Side-chain swaps in a minibinder against ribosomal protein uL23

The target is large ribosomal subunit protein uL23 from Leuconostoc mesenteroides subsp. mesenteroides.

Target sequence: MDARDIIRRPIITEASMAQTERKRYVFEVDTRATKPEIKKAIEEIFEVKVSGLNTANVRGKKKRQGRYVGYTRKLKKATVTLSKDSKDIQIFNEG

Starting minibinder sequence: SEELERRKREFRRRLYRLYRLFKRKYGDKPSPKALRKFYFNTLFLIGEAFKGLKEAKEIIEKFYKLLPYPDMSPEEIFEIVDKVLNQ

Here is the predicted structure of the unmutated complex.
């Protein structure tokens, strides 16, 4: 599975942003992705070193979009911990 | 508030710098991989710029809902930034 298909987007909340101070980042990932695939994908996309990885499946949420009501798909969250000697996830700041 | 407006100005300055670096490296026809990098970096910048503010949750949630796709162009992202921050 291509790294671009595995890592869908970062999960940005107050809780997840608090974790970035400890080099932890939360991503929405493909539900079929394995931990080794997620680790490799993060390291490839962001050019970082991953020291730890936890995943969890998250139940879909009720969603309203205009006149339509539906449920979001179940998603997989990956909490990625970077090595102490890794750079942070901000690729363009290396300029 | 004054602090919120300061954070908005700082965020816009940092985003524009990110965009200039992106344009210099990838030009006018960035690959899907390059677009994803810009998108991901923009989301992290949003989280960083507004963290700690009482308004942070609302602002971040507005951005998160309006930036659903990792292959959005920088121009589309700037339109969303204006929509969220000018409201």
């Amino acid at each position: 599975m291509d790294a671009r298909d595995i890592i869908r987007r970062p999960i940005i909340t107050e809780a997840s942003m608090a974790q970035t101070e400890r080099k932890r980042y939360v991503f929405e990932v493909d539900t079929r992705a394995t931990k080794p695939e997620i680790k490799k994908a993060i390291e490839e996309i962001f050019e970082v070193k991953v020291s730890g990885l936890n995943t969890a499946n998250v139940r879909g949420k009720k969603k309203r979009q205009g006149r339509y009501v539906g449920y979001t798909r179940k998603l997989k969250k990956a909490t990625v911990t970077l090595s102490k000697d890794s750079k942070d996830i901000q690729i363009f700041n290396e300029g | 508030s004054e602090e919120l407006e300061r954070r908005k100005r700082e965020f816009r300055r940092r985003l524009y710098r990110l965009y200039r670096l992106f344009k210099r490296k990838y030009g006018d026809k960035p690959s899907p991989k390059a677009l994803r990098k810009f998108y991901f970096n923009t989301l992290f910048l949003i989280g960083e710029a507004f963290k700690g503010l009482k308004e942070a949750k609302e602002i971040i949630e507005k951005f998160y809902k309006l930036l659903p796709y990792p292959d959005m162009s920088p121009e589309e992202i700037f339109e969303i930034v204006d929509k969220v921050l000018n409201q």

Every structure described here, like every gain, loss or neutral result, is a computational estimate rather than a measurement.

1. F22Y and K57M, made together in the starting design, are predicted to be tolerated. In binder helix 1, Phe22 rests against the target's Phe92, whereas the more polar tyrosine finds no lasting partner. In helix 3, Met57 settles against target Glu14, which the lysine only grazed. The lost and gained contacts may offset each other, or neither may matter much. The starting design remains the current lead.

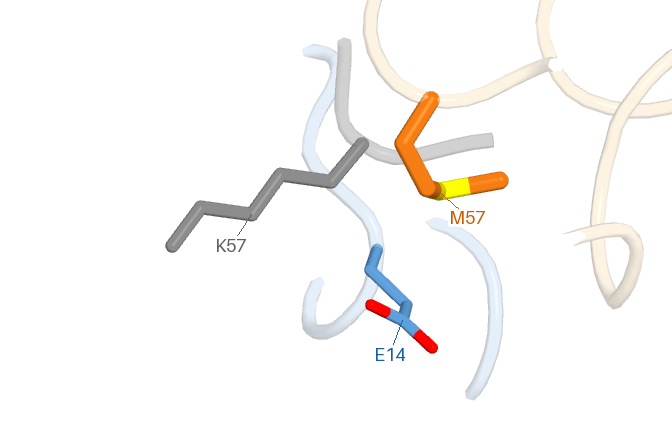
K57M beside target Glu14, with the old side chain in gray, the new one in orange and the target in blue. Throughout, dashed lines are the polar contacts of just the one model drawn; the text goes by what most predictions agree on, which may be fewer bonds.

2. F44Y leaves the design about as likely to bind, by the model. Phe44, in binder helix 2, sits among the target's Pro10, Ile12, Tyr25, Phe27 and Ile89. Tyrosine keeps most of this largely nonpolar patch, giving up Phe27 and reaching target Met17 and Gln90. The shared aromatic ring probably does the work, with no net benefit from the hydroxyl. The swap is not kept.

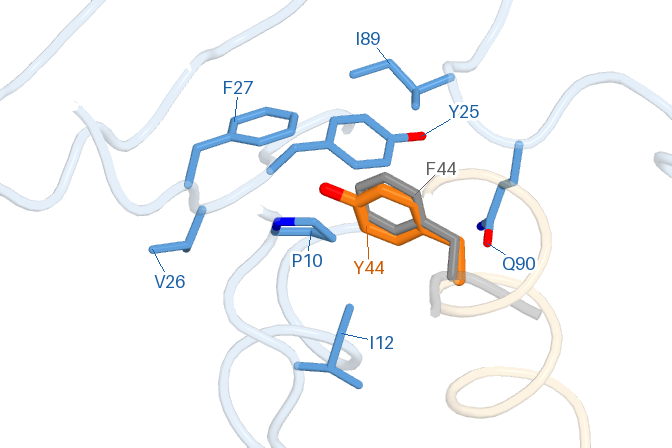
F44Y among target Pro10, Ile12, Tyr25, Phe27, Ile89 and Gln90.

3. With L67F, the modelled interface holds level. Leucine and phenylalanine alike only brush target Arg9 from this binder loop, so the larger ring appears to find nothing more to cover. Elsewhere, binder Lys33 gains a salt bridge to target Glu47, while binder Lys51 loses its bridge to target Glu21. Leu67 stays.

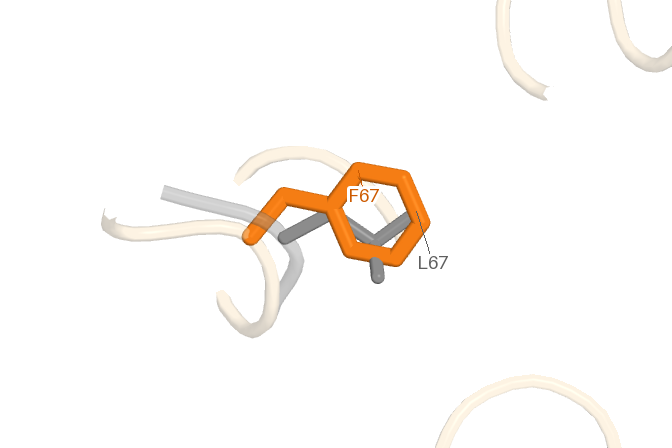
L67F, with the old binder laid onto the new pose and no target residue near enough to draw.

4. The pair F22M and A56S is predicted to be neutral. Methionine in binder helix 1 gives up the contact with target Phe92, and serine in helix 3 loses the alanine's faint touch on target Glu14. The hydrogen bond from binder Asn41 to the backbone of target Ile91 also disappears, as does the salt bridge of binder Lys51. As in round 1, the binder's Phe22 looks dispensable. Neither swap is carried forward.

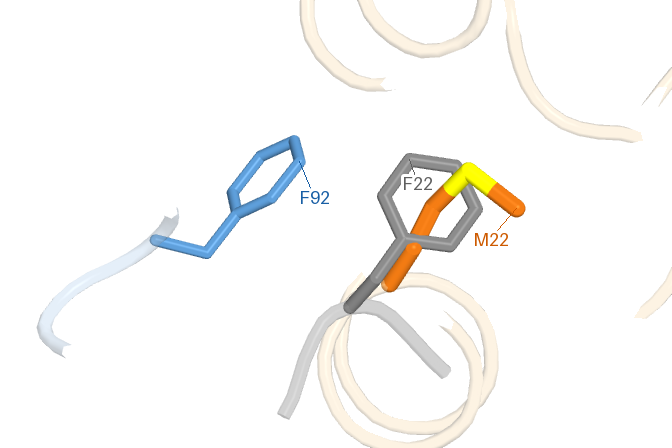
F22M next to target Phe92.

5. F40L makes the design less likely to bind, by the model. From binder helix 2, Phe40 spans the target's Ile7, Arg9, Pro10, Ile45 and Phe46, but leucine reaches only Pro10 and Phe46. Binder Asn41 again loses its hydrogen bond. That loss came without a net penalty in round 4, so the likelier cause is that leucine, though hydrophobic, covers too little of this surface. The current lead keeps Phe40.

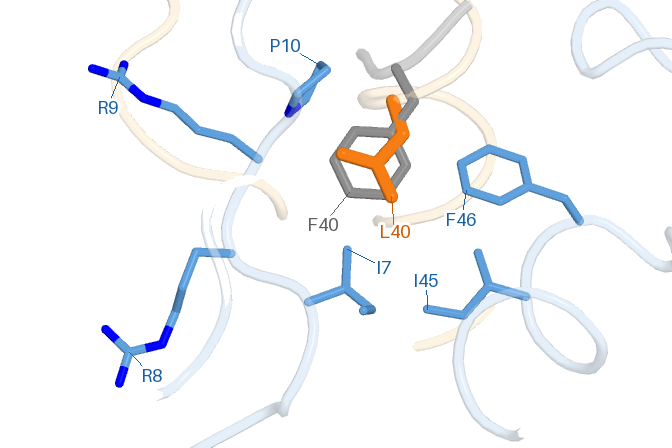
F40L with target Ile7, Arg8, Arg9, Pro10, Ile45 and Phe46.

6. R36K is tolerated in the prediction. Arg36, in binder helix 2, lies along target Arg4 and donates a hydrogen bond to its backbone. Lysine bonds to the backbone of both Arg4 and Ile7 on the target, which suggests that either long, positively charged donor can serve these carbonyls. The arginine stays.

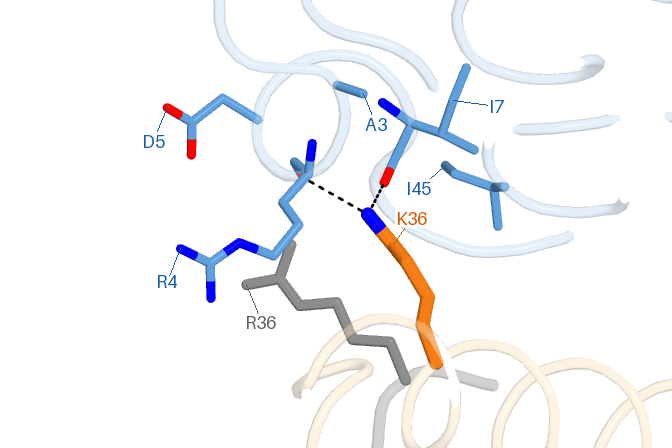
R36K near target Ala3, Arg4, Asp5, Ile7 and Ile45.

7. P32Y and F44V together are predicted to be severely damaging. In the current lead, Pro32 of binder helix 2 just skims target Arg4, while Phe44 covers the patch around target Pro10, Ile12 and Tyr25. The variant cannot be placed reliably on the target, so its contacts are unknown. A short valine plausibly leaves bare a patch that phenylalanine and tyrosine both fill, but the proline swap could also contribute. Both are dropped.

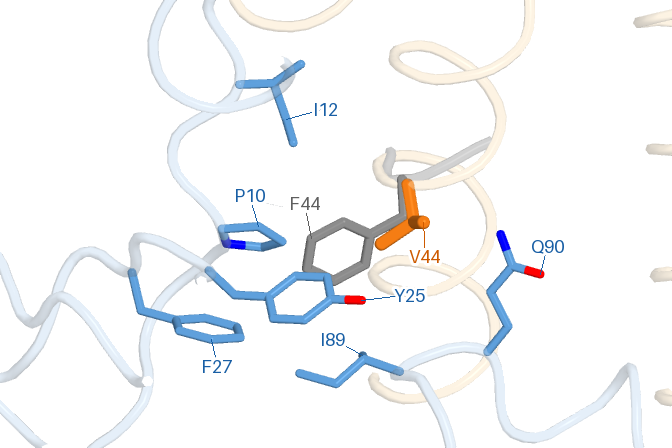
F44V laid onto the earlier design's pose, with target Pro10, Ile12, Tyr25, Phe27, Ile89 and Gln90.

8. With K51L, the modelled interface improves. Lys51, in the binder loop after helix 2, forms a salt bridge with target Glu21, whereas leucine nestles against the target's Ile12, Thr13, Glu14 and Met17. Binder Phe44 also picks up Met17, although binder Ile60 lets go of Ile12. Burying nonpolar surface here is probably worth more than the salt bridge, which vanished without net cost in rounds 3 and 4. This variant becomes the current lead.

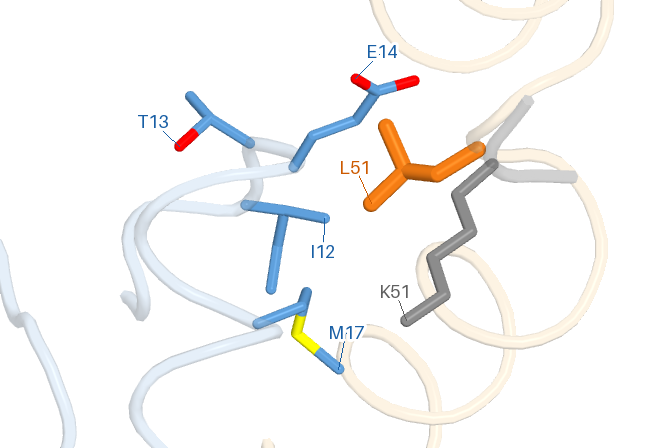
K51L with target Ile12, Thr13, Glu14 and Met17, the old binder laid onto the new pose.

9. K37A and E48R, both in binder helix 2, are predicted to be advantageous. Alanine keeps the lysine's contact with target Phe46 but forfeits a salt bridge to target Glu47. Glu48 hydrogen-bonds to target Asn93, while the longer arginine lies against target Met17 and bonds to Gln90. Binder Asn41 gains a bond to the backbone of target Ile89. These gains seem to outweigh both the lost bridge and a new like-charge approach between binder Lys25 and target Lys87. Neither swap can be credited alone, and both enter the current lead.

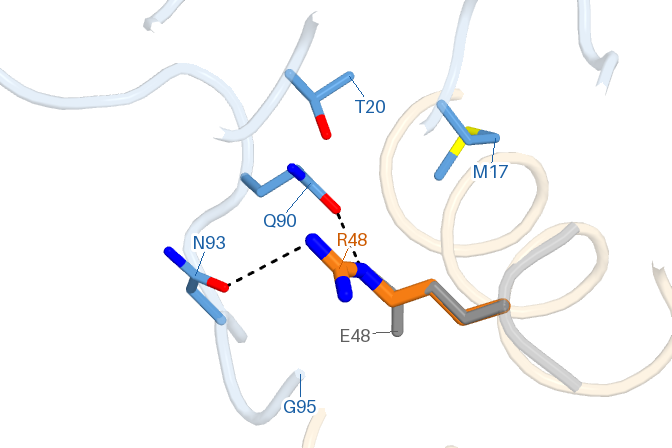
E48R with target Met17, Thr20, Gln90, Asn93 and Gly95.

10. R12K makes the design far less likely to bind, by the model. Arg12, in binder helix 1, has no persistent contact with the target, and the lysine variant yields no trustworthy arrangement of the complex. The contacts do not explain so large an effect from a swap that preserves charge. It is not kept.

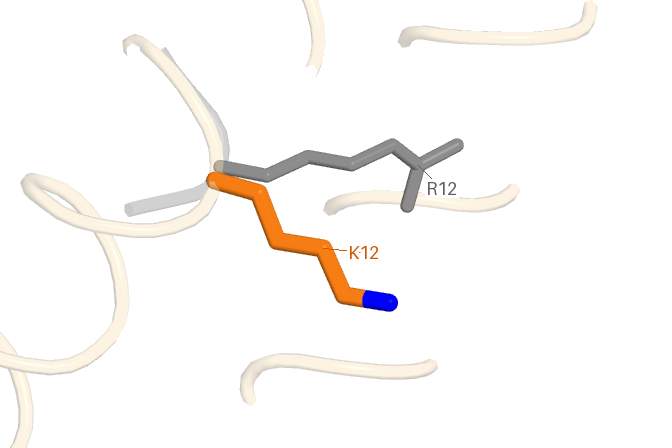
R12K laid onto the earlier design's pose, with no target residue close enough to show.

11. On making G47M, the modelled interface deteriorates sharply. Gly47, in binder helix 2, lightly touches target Ile12, and with methionine there the binder has no dependable placement. The position lies between the binder's Phe44 and Leu51, so a long side chain may stop the helix from approaching closely enough to seat them. Glycine stays.

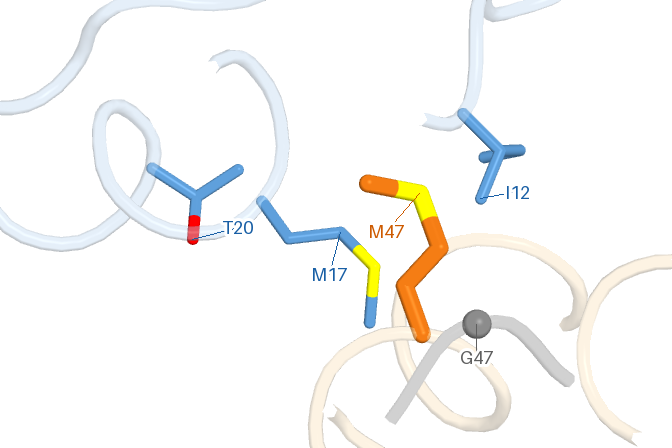
G47M facing target Ile12, Met17 and Thr20.

12. Y39H makes the design more likely to bind, by the model. Neither tyrosine nor histidine at this position in binder helix 2 keeps a hold on the target. Nearby, however, binder Pro32 now leans on target Arg4, and binder Arg36 gains hydrogen bonds to the backbone of target Arg4 and Ile7. The benefit may be indirect, through the seating of this end of the helix, though the contacts do not show how. His39 joins the current lead.

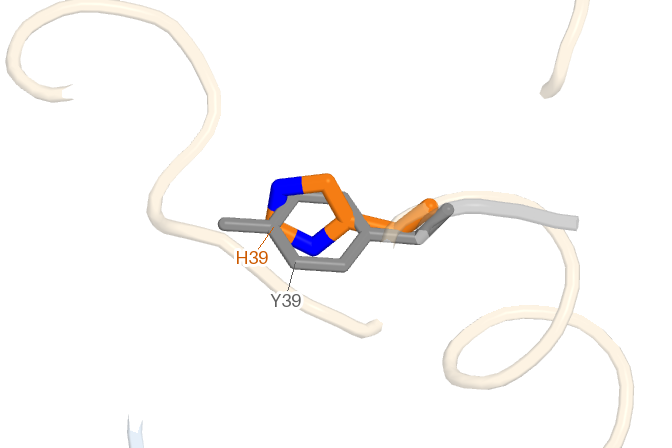
Y39H, with no target residue within drawing distance.

13. R12K, now made in the design carrying His39, is predicted to be tolerated. Neither side chain engages the target steadily from binder helix 1. The contrast with round 10 argues against a specific need for arginine: the newer design may be more robust, or the earlier result may reflect an unstable prediction. The current lead is unchanged.

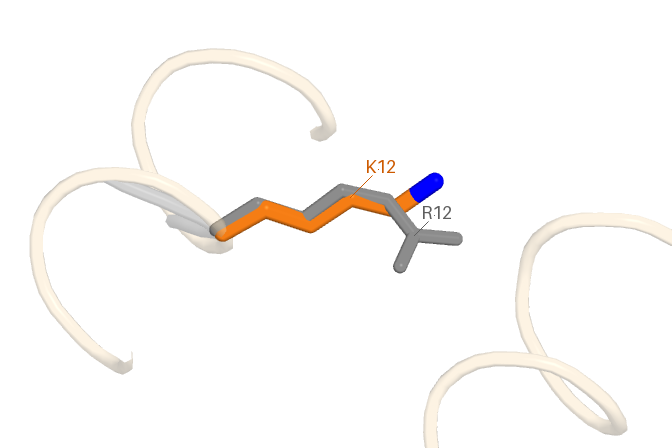
R12K, with no target residue near enough to appear.

14. After R48Y, the modelled interface is about as good as before. In the current lead, Arg48 of binder helix 2 rests on target Met17 and Phe92. Tyrosine keeps Met17, lies against target Gln90, and hydrogen-bonds to both Gln90 and Thr20. The site seems to accept either large side chain, each offering nonpolar surface and a polar tip. Arg48 is retained.

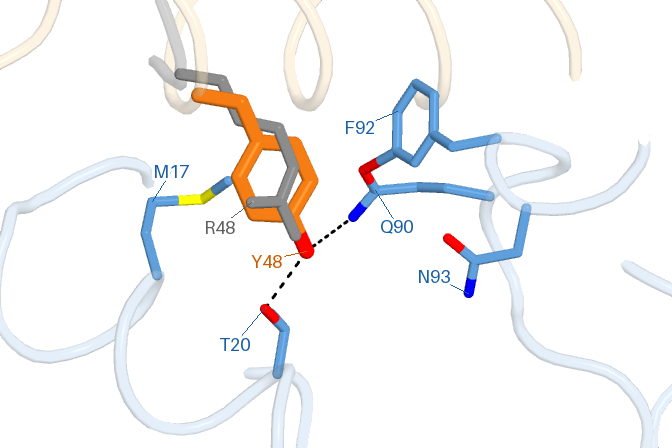
R48Y among target Met17, Thr20, Gln90, Phe92 and Asn93.

15. F22M combined with A56E is predicted to be damaging. Position 22 in binder helix 1 now has no stable target contact with either side chain. Ala56 in helix 3 has none either, but glutamate brings a negative charge close to target Glu14. Repulsion is the likelier explanation, since F22M was tolerated alongside the uncharged Ser56 in round 4, though neither swap is tested alone. Both are discarded.

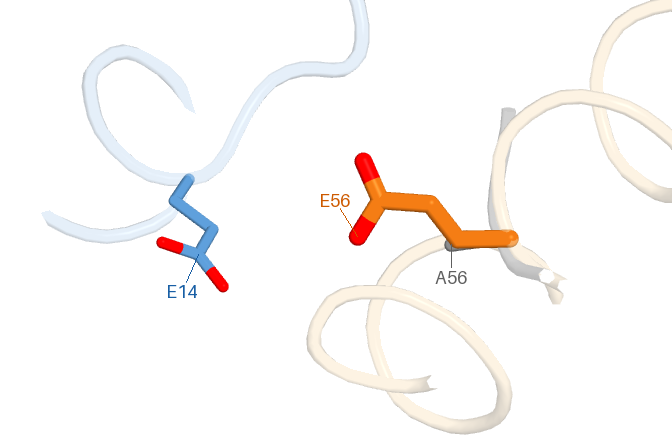
A56E beside target Glu14.

16. I46V leaves the design no more or less likely to bind, by the model. Neither isoleucine nor valine makes sustained contact with the target from this spot in binder helix 2, so trimming a methyl group presumably changes little at the interface. Ile46 stays.

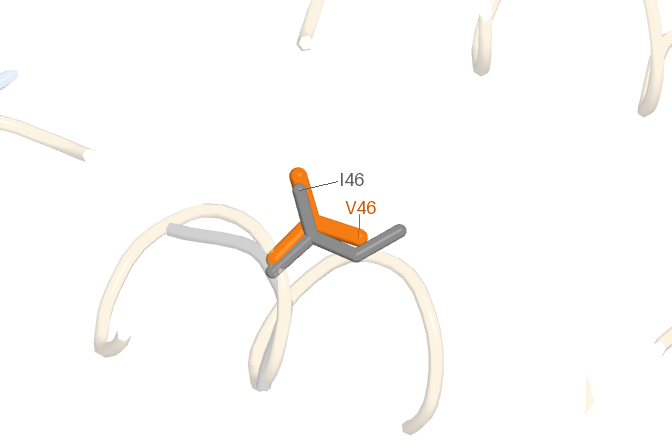
I46V, with no target residue close enough to draw.

The best design overall is the lead from round 12, carrying K37A, Y39H, E48R and K51L. By the model, it is far more likely to bind than the starting design, and its interface is predicted with confidence.

Final sequence: SEELERRKREFRRRLYRLYRLFKRKYGDKPSPKALRAFHFNTLFLIGRAFLGLKEAKEIIEKFYKLLPYPDMSPEEIFEIVDKVLNQ

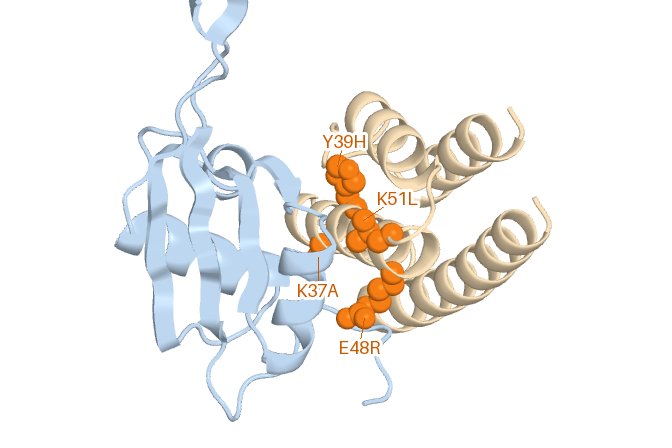
The whole final complex, with the target in pale blue, the binder in pale orange and the side chains that differ from the start as orange spheres.

Against this target, the predictions favor a binder that lays broad hydrophobic side chains along helix 2. Binder position 40 prefers phenylalanine to leucine for the surface around target Ile7, Pro10 and Phe46. Position 44 accepts phenylalanine or tyrosine against target Ile12, Tyr25 and Ile89. Leucine at binder position 51 extends this nonpolar contact across target Ile12 and Met17, and arginine or tyrosine suits position 48. Alanine at 37 is favored in combination with Arg48, and histidine at 39 appears to help indirectly.

Around this core, the modelled complex uses hydrogen bonds to the target's backbone. A long donor at binder position 36 meets target Arg4 and Ile7, binder Asn41 meets Ile89 and Ile91, and binder Tyr64 meets Pro10 and Ile12, although no swap tests Asn41 or Tyr64.

The predictions disfavor shrinking the binder's Phe40 or putting a bulky residue in place of Gly47. On the less direct evidence of paired swaps, they also argue against a small side chain at binder position 44 and a negative charge at 56, next to the target's Glu14.